# Minibinder mutations against a Chloroflexota DUF2344 protein

The starting design was a helical minibinder of 91 residues, modelled with its first and third helices against a surface made mostly of loops. The target was a DUF2344 domain-containing protein from Chloroflexota, possibly just one domain of it. All structures and binding outcomes here were computed, and none was measured experimentally.

Target sequence: MMRVRINFDKTEEMRFTSHLDMYRTWERTLRRACLPLAYTQGYKPHPRLQIAAALPLGFTSSNDLIDLWLEQDIPISTIQACIEAALPPGIKLNSIHAVPINQPSLQALLMASEYRITFLEAITDLEQRVQTIIQKPSVIIERKGKPRDLRPLILSIEIFLDSGSRHQGIQVLLKTDPANHARPDELILAMGIAPEKAVFHRQKLYFSQEIGASQS

Starting binder sequence: SAAEEIQRLAKRAMILANKVAMPADELDEEDLRKILRELNRIQRRLRRLRRASSSSSQRAEIRKLERQVERYKRNAQRELEEARREAARRR

Folding the sequences together gives this model.
């Protein structure tokens, strides 16, 4: 049994593919690649796949991770060629490597996510809005009728000007909390900015321990 | 200018696509039909701008936007079909 970790991007062509649909897309891709997938146990076995972190609908990403299990040891170069031939538009393969079979799940190791948020319109007093959020002792939002405090989950916010579009943006590092996931669209809503006027890109995932090595 | 209009259309199309994707407010069938009509108008305007353009680089930019708008329309159409199925179950 072999555990394989794939680093991939979710690009604009797949922006409207939900987290559940991403699992289905990967399952179909891997079946087209004719790889000997290991399956889960139980009444309705599924290919054993683990996406490191759910991505909200409408987001793109860089450096996403998925783990898959194969019943046979296969050279990485063979796996890469098979997957590349089967990939749909919207998934860009960056790297593949084998990882220890007994390593904890990617979800259990996830500590934080870094987002690049670009605004489609000029934001009046963006610096002041950011400072107000940072200086508050709490940032209460309502999710499904339940209050949640975002402030402990905000590790950093940095303003940038996108060189290509010249639109303003913020680079945000959000802590992962198993009980409360920070959402970047909720953050900008708390800043008084309509989420539909922003473009969201998850740039990088951070883990509590080393999660992989270069291909051997 | 044509360049400014292309930017305005691209921004408006993105905002419409985001409204469909963002779960902030539930969109009903009428909301989705209005969004689709506006996306269709944007697509037609982009086509006219492309046909009128003498710049090959500008035409390529417009073609890229037309492909984006087509993806936005497909997503909104899927959401419209889902809204119709949900309404049928409730009735």
């Amino acid at each position: 049994m072999m555990r394989v970790r794939i680093n991939f991007d979710k690009t604009e062509e797949m922006r409207f593919t939900s987290h559940l649909d991403m699992y289905r897309t990967w399952e179909r891709t891997l079946r087209r690649a004719c790889l000997p997938l290991a399956y889960t146990q139980g009444y309705k076995p599924h290919p054993r796949l683990q996406i490191a972190a759910a991505l909200p609908l409408g987001f793109t990403s860089s450096n996403d991770l998925i783990d898959l299990w194969l019943e046979q040891d296969i050279p990485i170069s063979t796996i890469q060629a098979c997957i590349e031939a089967a990939l749909p538009p919207g998934i860009k393969l960056n790297s593949i490597h084998a990882v220890p079979i007994n390593q904890p799940s990617l979800q259990a190791l996830l500590m934080a996510s870094e987002y690049r948020i670009t605004f489609l319109e000029a934001i009046t007093d963006l610096e002041q809005r950011v400072q107000t959020i940072i200086q508050k002792p709490s940032v209460i939002i309502e999710r499904k009728g339940k209050p949640r405090d975002l402030r402990p989950l905000i590790l950093s916010i940095e303003i940038f000007l996108d060189s290509g579009s010249r639109h303003q943006g913020i680079q945000v590092l959000l802590k992962t909390d198993p009980a409360n996931h920070a959402r970047p669209d909720e953050l900008i809503l708390a800043m008084g900015i309509a989420p539909e006027k922003a473009v969201f890109h998850r740039q990088k995932l951070y883990f509590s321990q080393e999660i992989g090595a270069s291909q051997s | 200018s044509a360049a400014e209009e292309i930017q305005r259309l691209a921004k408006r199309a993105m905002i419409l696509a985001n409204k469909v994707a963002m779960p902030a407010d539930e969109l009903d069938e009428e909301d989705l039909r209005k969004i689709l009509r506006e996306l269709n108008r944007i697509q037609r305007r982009l086509r006219r701008l492309r046909r009128a353009s003498s710049s090959s680089s500008q035409r390529a930019e417009i073609r890229k936007l037309e492909r984006q708008v087509e993806r936005y329309k497909r997503n909104a159409q899927r959401e419209l079909e889902e809204a119709r199925r949900e309404a049928a179950r409730r009735r």

The binder's first helix lay across target Arg15, Phe16, Leu120, Glu121 and Glu196, with binder Asn18 hydrogen bonding to the target. Just past that helix, binder Met22 touched target Phe200. The third helix met target Glu12, Glu13 and Phe16.

## 1. I15W

Binder Ile15, in the first helix, rested against target Leu120 and Glu196. Bearing the I15W substitution, the binder was predicted to bind much less strongly. The variant could not be placed reliably on the target, perhaps because tryptophan was too bulky for the site.

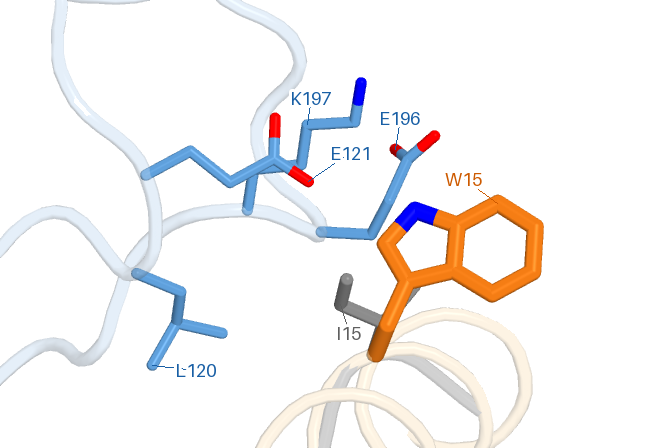
I15W laid onto the earlier design's pose near target Leu120, Glu121, Glu196 and Lys197, with the old side chain gray, the new one orange and target residues blue. Throughout, dashed lines are the polar contacts of just the one model drawn; the text follows the consensus of the predictions, so the two can differ.

## 2. N18H

Binder Asn18, in the first helix, hydrogen bonded to target Arg15 and to the backbone of Glu196 and Ala198. The N18H variant, set against the running best, was a far weaker binder in the prediction. Its placement was uncertain. Histidine can both donate and accept hydrogen bonds, but its ring probably could not match the geometry of the small amide.

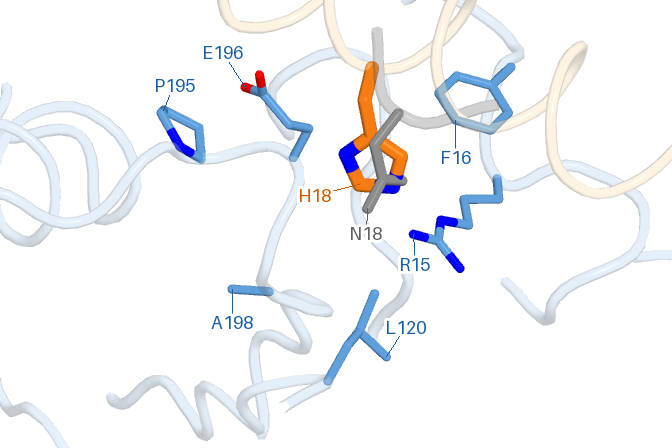
N18H with target Arg15, Phe16, Glu196 and Ala198.

## 3. A24K

Binder Ala24, in the loop after the first helix, had no consistent contact with the target. For this binder, A24K helped predicted binding, and the variant became the running best.

Lys24 only grazed target Leu189, while binder Lys11 gained a salt bridge to target Glu121. Added positive charge may have suited this acidic surface, but the new residue's own contact explained little.

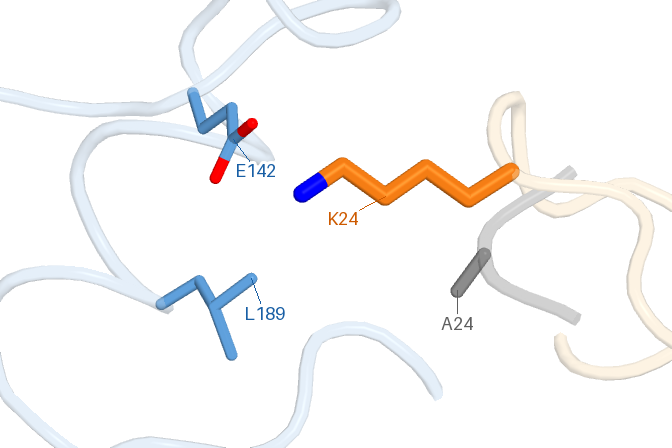
A24K with target Glu142 and Leu189.

## 4. R71W

Binder Arg71, in the third helix, lay against target Glu13. The binder with R71W was expected to bind far less avidly than the running best. Trp71 scarcely reached Glu13, and binder Ile15 lost touch with target Glu196. A flexible, positive side chain probably suited the neighbouring glutamates better than a rigid, neutral ring.

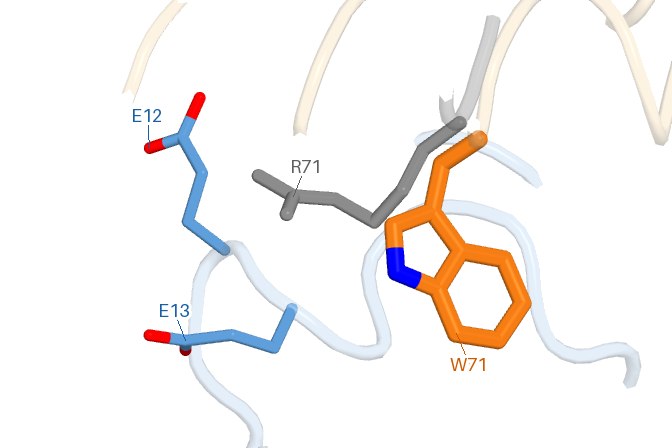
R71W with target Glu12 and Glu13.

## 5. M14P

Binder Met14, in the first helix, nestled against target Arg15, Leu120 and Val199. M14P was expected to weaken binding greatly. No dependable binding arrangement emerged. Proline removed a long hydrophobic side chain and lacks the backbone NH that a helix needs, so lost packing and a distorted helix could both have contributed.

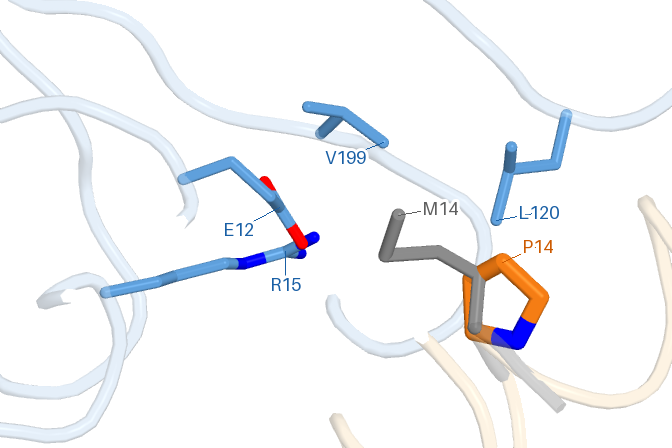
M14P with target Glu12, Arg15, Leu120 and Val199.

## 6. I15W

I15W was tried again, now in the design carrying Lys24, where binder Ile15 touched target Glu196 and Lys197. The predicted outcome for binding was a steep decline. Trp15 kept both neighbours, but the salt bridge from binder Lys11 to target Glu121 disappeared. The large ring may have shifted the helix enough to disturb the preceding turn.

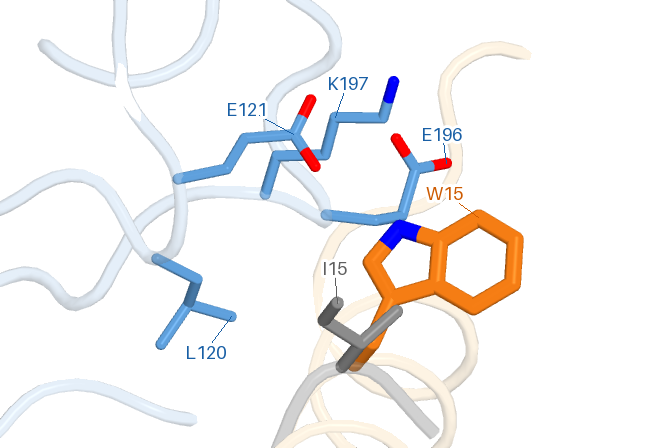
I15W with target Leu120, Glu121, Glu196 and Lys197.

## 7. I15F

I15F put a smaller aromatic ring in place of binder Ile15, beside target Glu196 and Lys197. Bearing this substitution, the binder was predicted to bind much less strongly. The modelled complex was too uncertain to show contacts, though the result suggested that even a single ring fitted poorly.

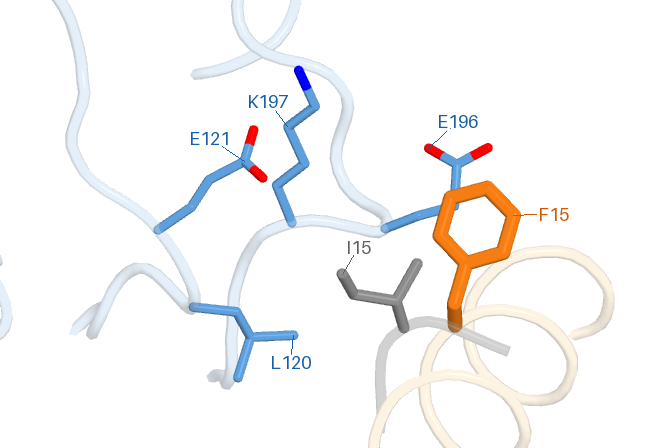
I15F with target Leu120, Glu121, Glu196 and Lys197.

## 8. I15Y

I15Y offered a ring with a polar hydroxyl where binder Ile15 met target Glu196 and Lys197. The variant, set against the running best, was computed to be a far weaker binder. Tyr15 touched only Glu196, and binder Lys11 again lost its salt bridge to target Glu121. The hydroxyl apparently did not make up for the ring's shape.

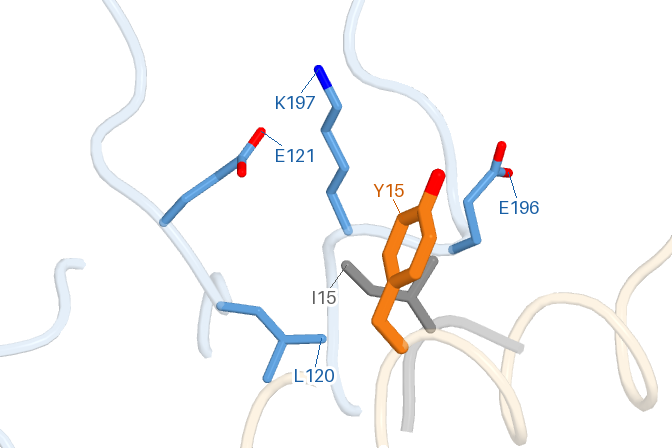
I15Y with target Leu120, Glu121, Glu196 and Lys197.

## 9. Y72F

Binder Tyr72, in the third helix, leaned on target Phe16 and hydrogen bonded to Glu12. For this binder, Y72F was roughly neutral for predicted binding, and it was not kept. Phe72 retained the Phe16 contact without the hydrogen bond. That bond probably added little, as is common when water can supply an alternative partner.

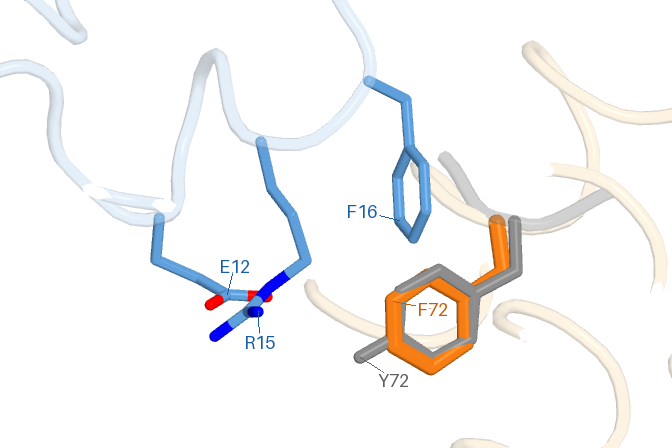
Y72F with target Glu12, Arg15 and Phe16.

## 10. N75F

Binder Asn75, in the third helix, touched target Phe16. The binder with N75F was expected to bind more avidly than the running best, and it took over that place.

Phe75 reached target Leu57 as well as Phe16, and binder Arg78 gained a hydrogen bond to the Phe16 backbone. The ring likely covered this hydrophobic patch better than the short polar amide had.

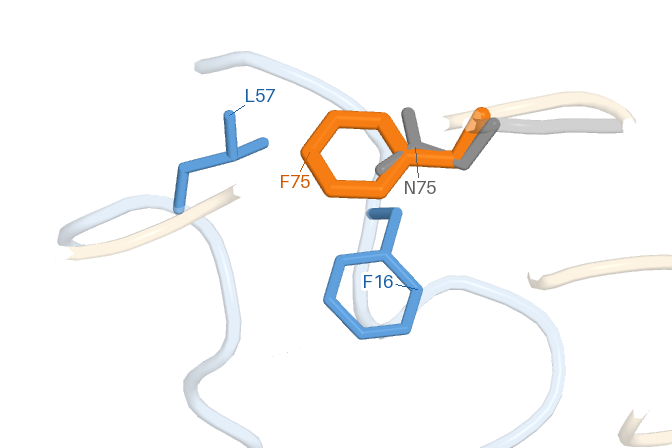
N75F with target Phe16 and Leu57.

## 11. F75Q

Binder Phe75 now spanned target Phe16 and Leu57. F75Q was expected to weaken binding sharply.

Gln75 kept Phe16 but missed Leu57, and the binder lost both the Lys11 salt bridge and the Arg78 hydrogen bond. New contacts from binder Met22 to target Pro195 and from binder Gln68 to target Glu12 did not compensate. Like asparagine, glutamine seemed to cover too little of the patch.

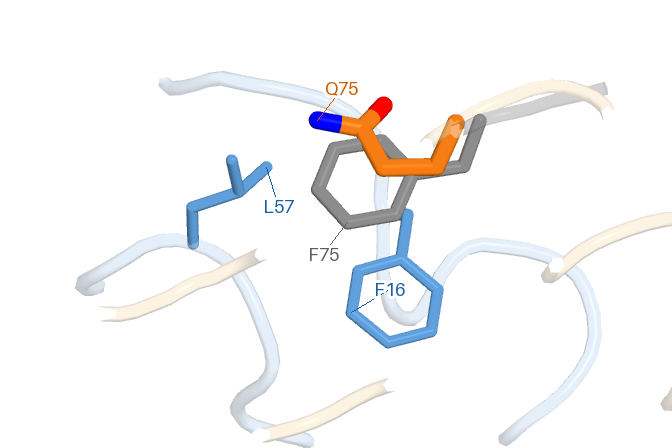
F75Q with target Phe16 and Leu57.

## 12. I15F

I15F was repeated in the design carrying Lys24 and Phe75, where binder Ile15 still met target Glu196 and Lys197. The predicted outcome for binding was a decline. Phe15 touched only Glu196, and binder Lys11 came away from target Leu120 and Glu121 altogether. Once more, an aromatic ring appeared to unseat the neighbouring turn of helix.

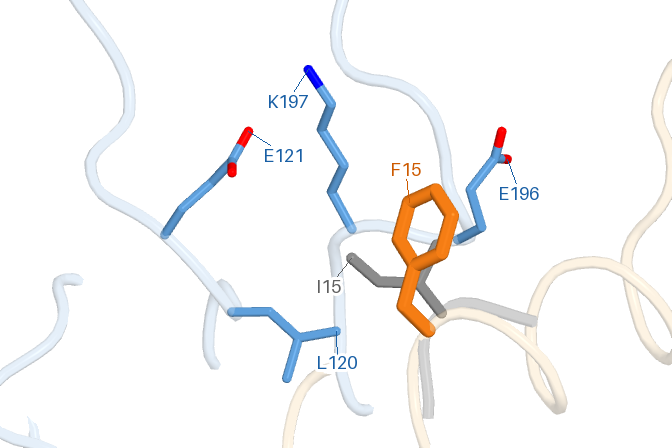
I15F with target Leu120, Glu121, Glu196 and Lys197.

## 13. A21L

Binder Ala21, at the end of the first helix, sat against target Phe16 and Leu57. Bearing the A21L substitution, the binder was predicted to bind less strongly.

Leu21 added a contact with target Gly58, but binder Met14 left target Arg15 and binder Arg78 lost its hydrogen bond. The space was probably tight already, so the larger side chain may have wedged the surfaces apart.

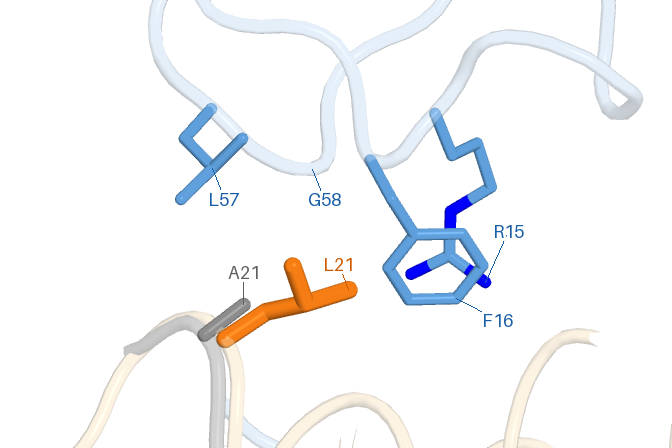
A21L with target Arg15, Phe16, Leu57 and Gly58.

## 14. M22F

Binder Met22, in the loop after the first helix, touched target Phe59, Asp185 and Phe200. The M22F variant, set against the running best, was a stronger binder in the prediction and was carried forward.

Phe22 kept those neighbours and added target Gly58 and Pro195, although binder Ala21 lost contact with target Leu57. A flat ring probably filled this site, lined with aromatic rings and proline, more fully than flexible methionine.

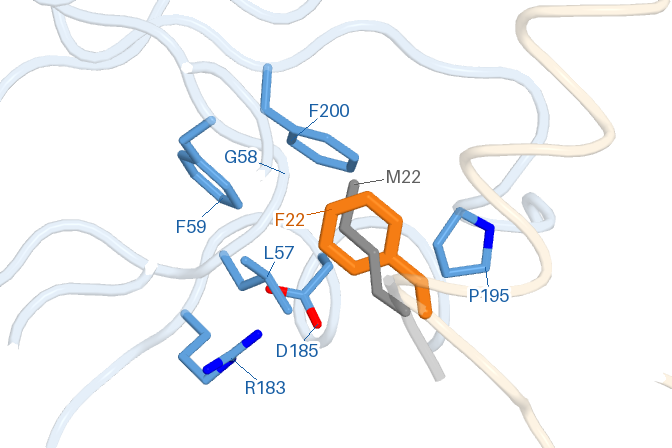
M22F with target Gly58, Phe59, Asp185, Pro195 and Phe200.

## 15. R74A

Binder Arg74, in the third helix, had no lasting partner on the target. For this binder, R74A made little difference to predicted binding, and the running best stood. Ala74 also stayed clear of the target, which likely explained the tolerance. Binder Gln68 lost a hydrogen bond to target Glu12 at no evident cost.

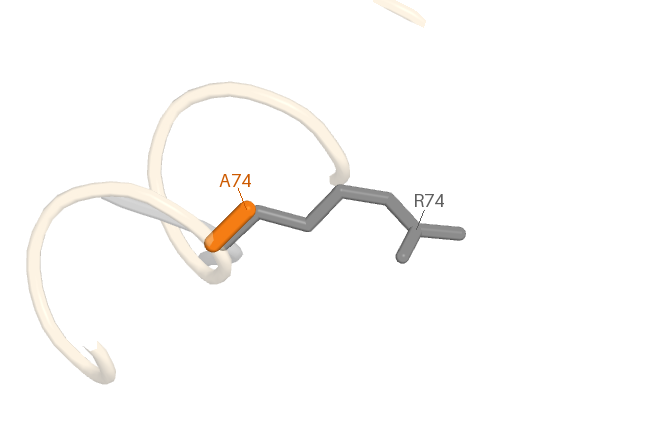
R74A, with no target residue close enough to be drawn.

## 16. F75R

Binder Phe75 lay on target Phe16 and Leu57. The binder with F75R was expected to bind about as avidly as the running best, and it was not adopted.

Arg75 touched both residues, presumably helped by its long, partly nonpolar side chain. It formed a salt bridge to target Asp21, as did binder Arg78, and binder Ala21 regained target Leu57. However, the hydrogen bonds from binder Gln68, Tyr72 and Arg78 were lost. Gains and losses may have roughly cancelled.

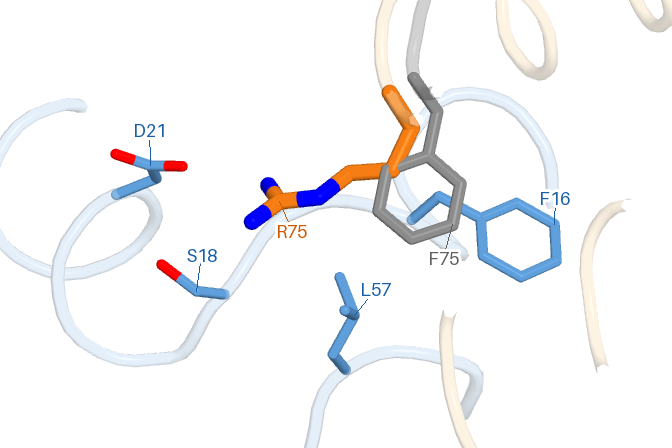
F75R with target Phe16, Ser18, Asp21 and Leu57.

## 17. R78T

Binder Arg78, in the third helix, hydrogen bonded to the backbone of target Phe16. R78T was expected to leave binding about as it was, and the running best stayed. Thr78 made no regular contact with the target. The lost bond therefore seemed dispensable, and was probably not the main reason for the predicted gain from N75F.

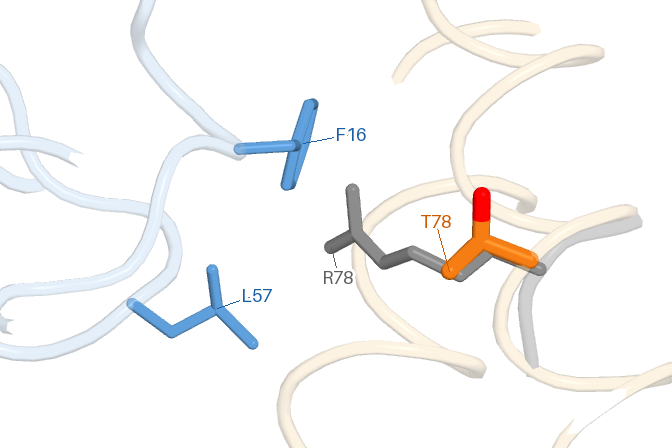
R78T with target Phe16 and Leu57.

## 18. N18D

N18D swapped amide for carboxylate at binder Asn18, which still hydrogen bonded to target Arg15 and the backbone of Glu196 and Ala198. The predicted outcome for binding was a large decline, and the variant could not be positioned with confidence.

Aspartate has nearly the same shape as asparagine, but its charged side chain cannot donate hydrogen bonds to backbone carbonyls. That loss, along with a negative charge beside target Glu196, probably outweighed any attraction to target Arg15.

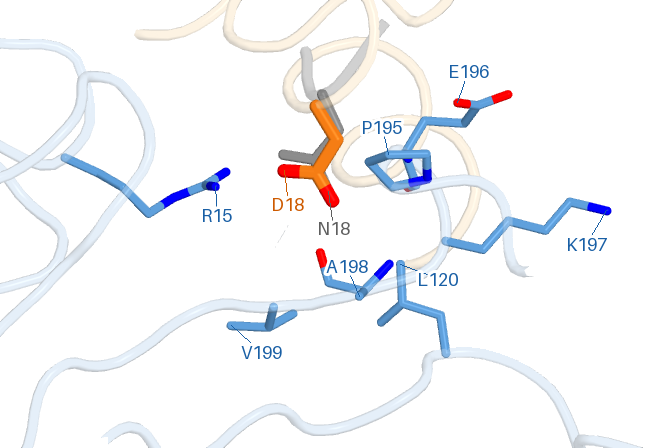
N18D laid onto the earlier design's pose near target Arg15, Glu196 and Ala198.

## The final design and what the target wants

The best design overall carried A24K+N75F+M22F. Its interface was modelled with confidence, and it was predicted to bind far better than the starting design.

Final binder sequence: SAAEEIQRLAKRAMILANKVAFPKDELDEEDLRKILRELNRIQRRLRRLRRASSSSSQRAEIRKLERQVERYKRFAQRELEEARREAARRR

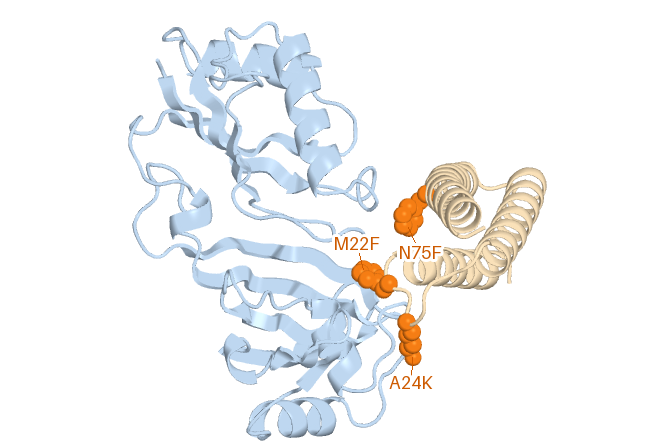
The final complex, with the target pale blue, the binder pale orange and the side chains that differ from the start as orange spheres.

The predictions favored a close-fitting first helix. Binder position 18 called for asparagine, whose amide linked target Arg15 and the backbone of Glu196 and Ala198. Methionine at 14, isoleucine at 15 and alanine at 21 each beat the replacements tried. Binder Lys11 paired with target Glu121, and several variants with weaker predicted binding lost that salt bridge.

Larger side chains were favored where they could cover more hydrophobic surface. Binder position 22 preferred phenylalanine, set among target Phe59, Pro195 and Phe200. Position 75 preferred a side chain reaching both target Phe16 and Leu57, with phenylalanine and arginine about equal. Positive residues did well at binder position 71, beside target Glu13, and at 24, for less clear reasons. The binder's Tyr72 hydroxyl and its Arg74 and Arg78 side chains each appeared expendable.

On the binder, the predictions argued against proline at 14, aromatic rings at 15, histidine or aspartate at 18, extra bulk at 21, tryptophan at 71 and amide side chains at 75.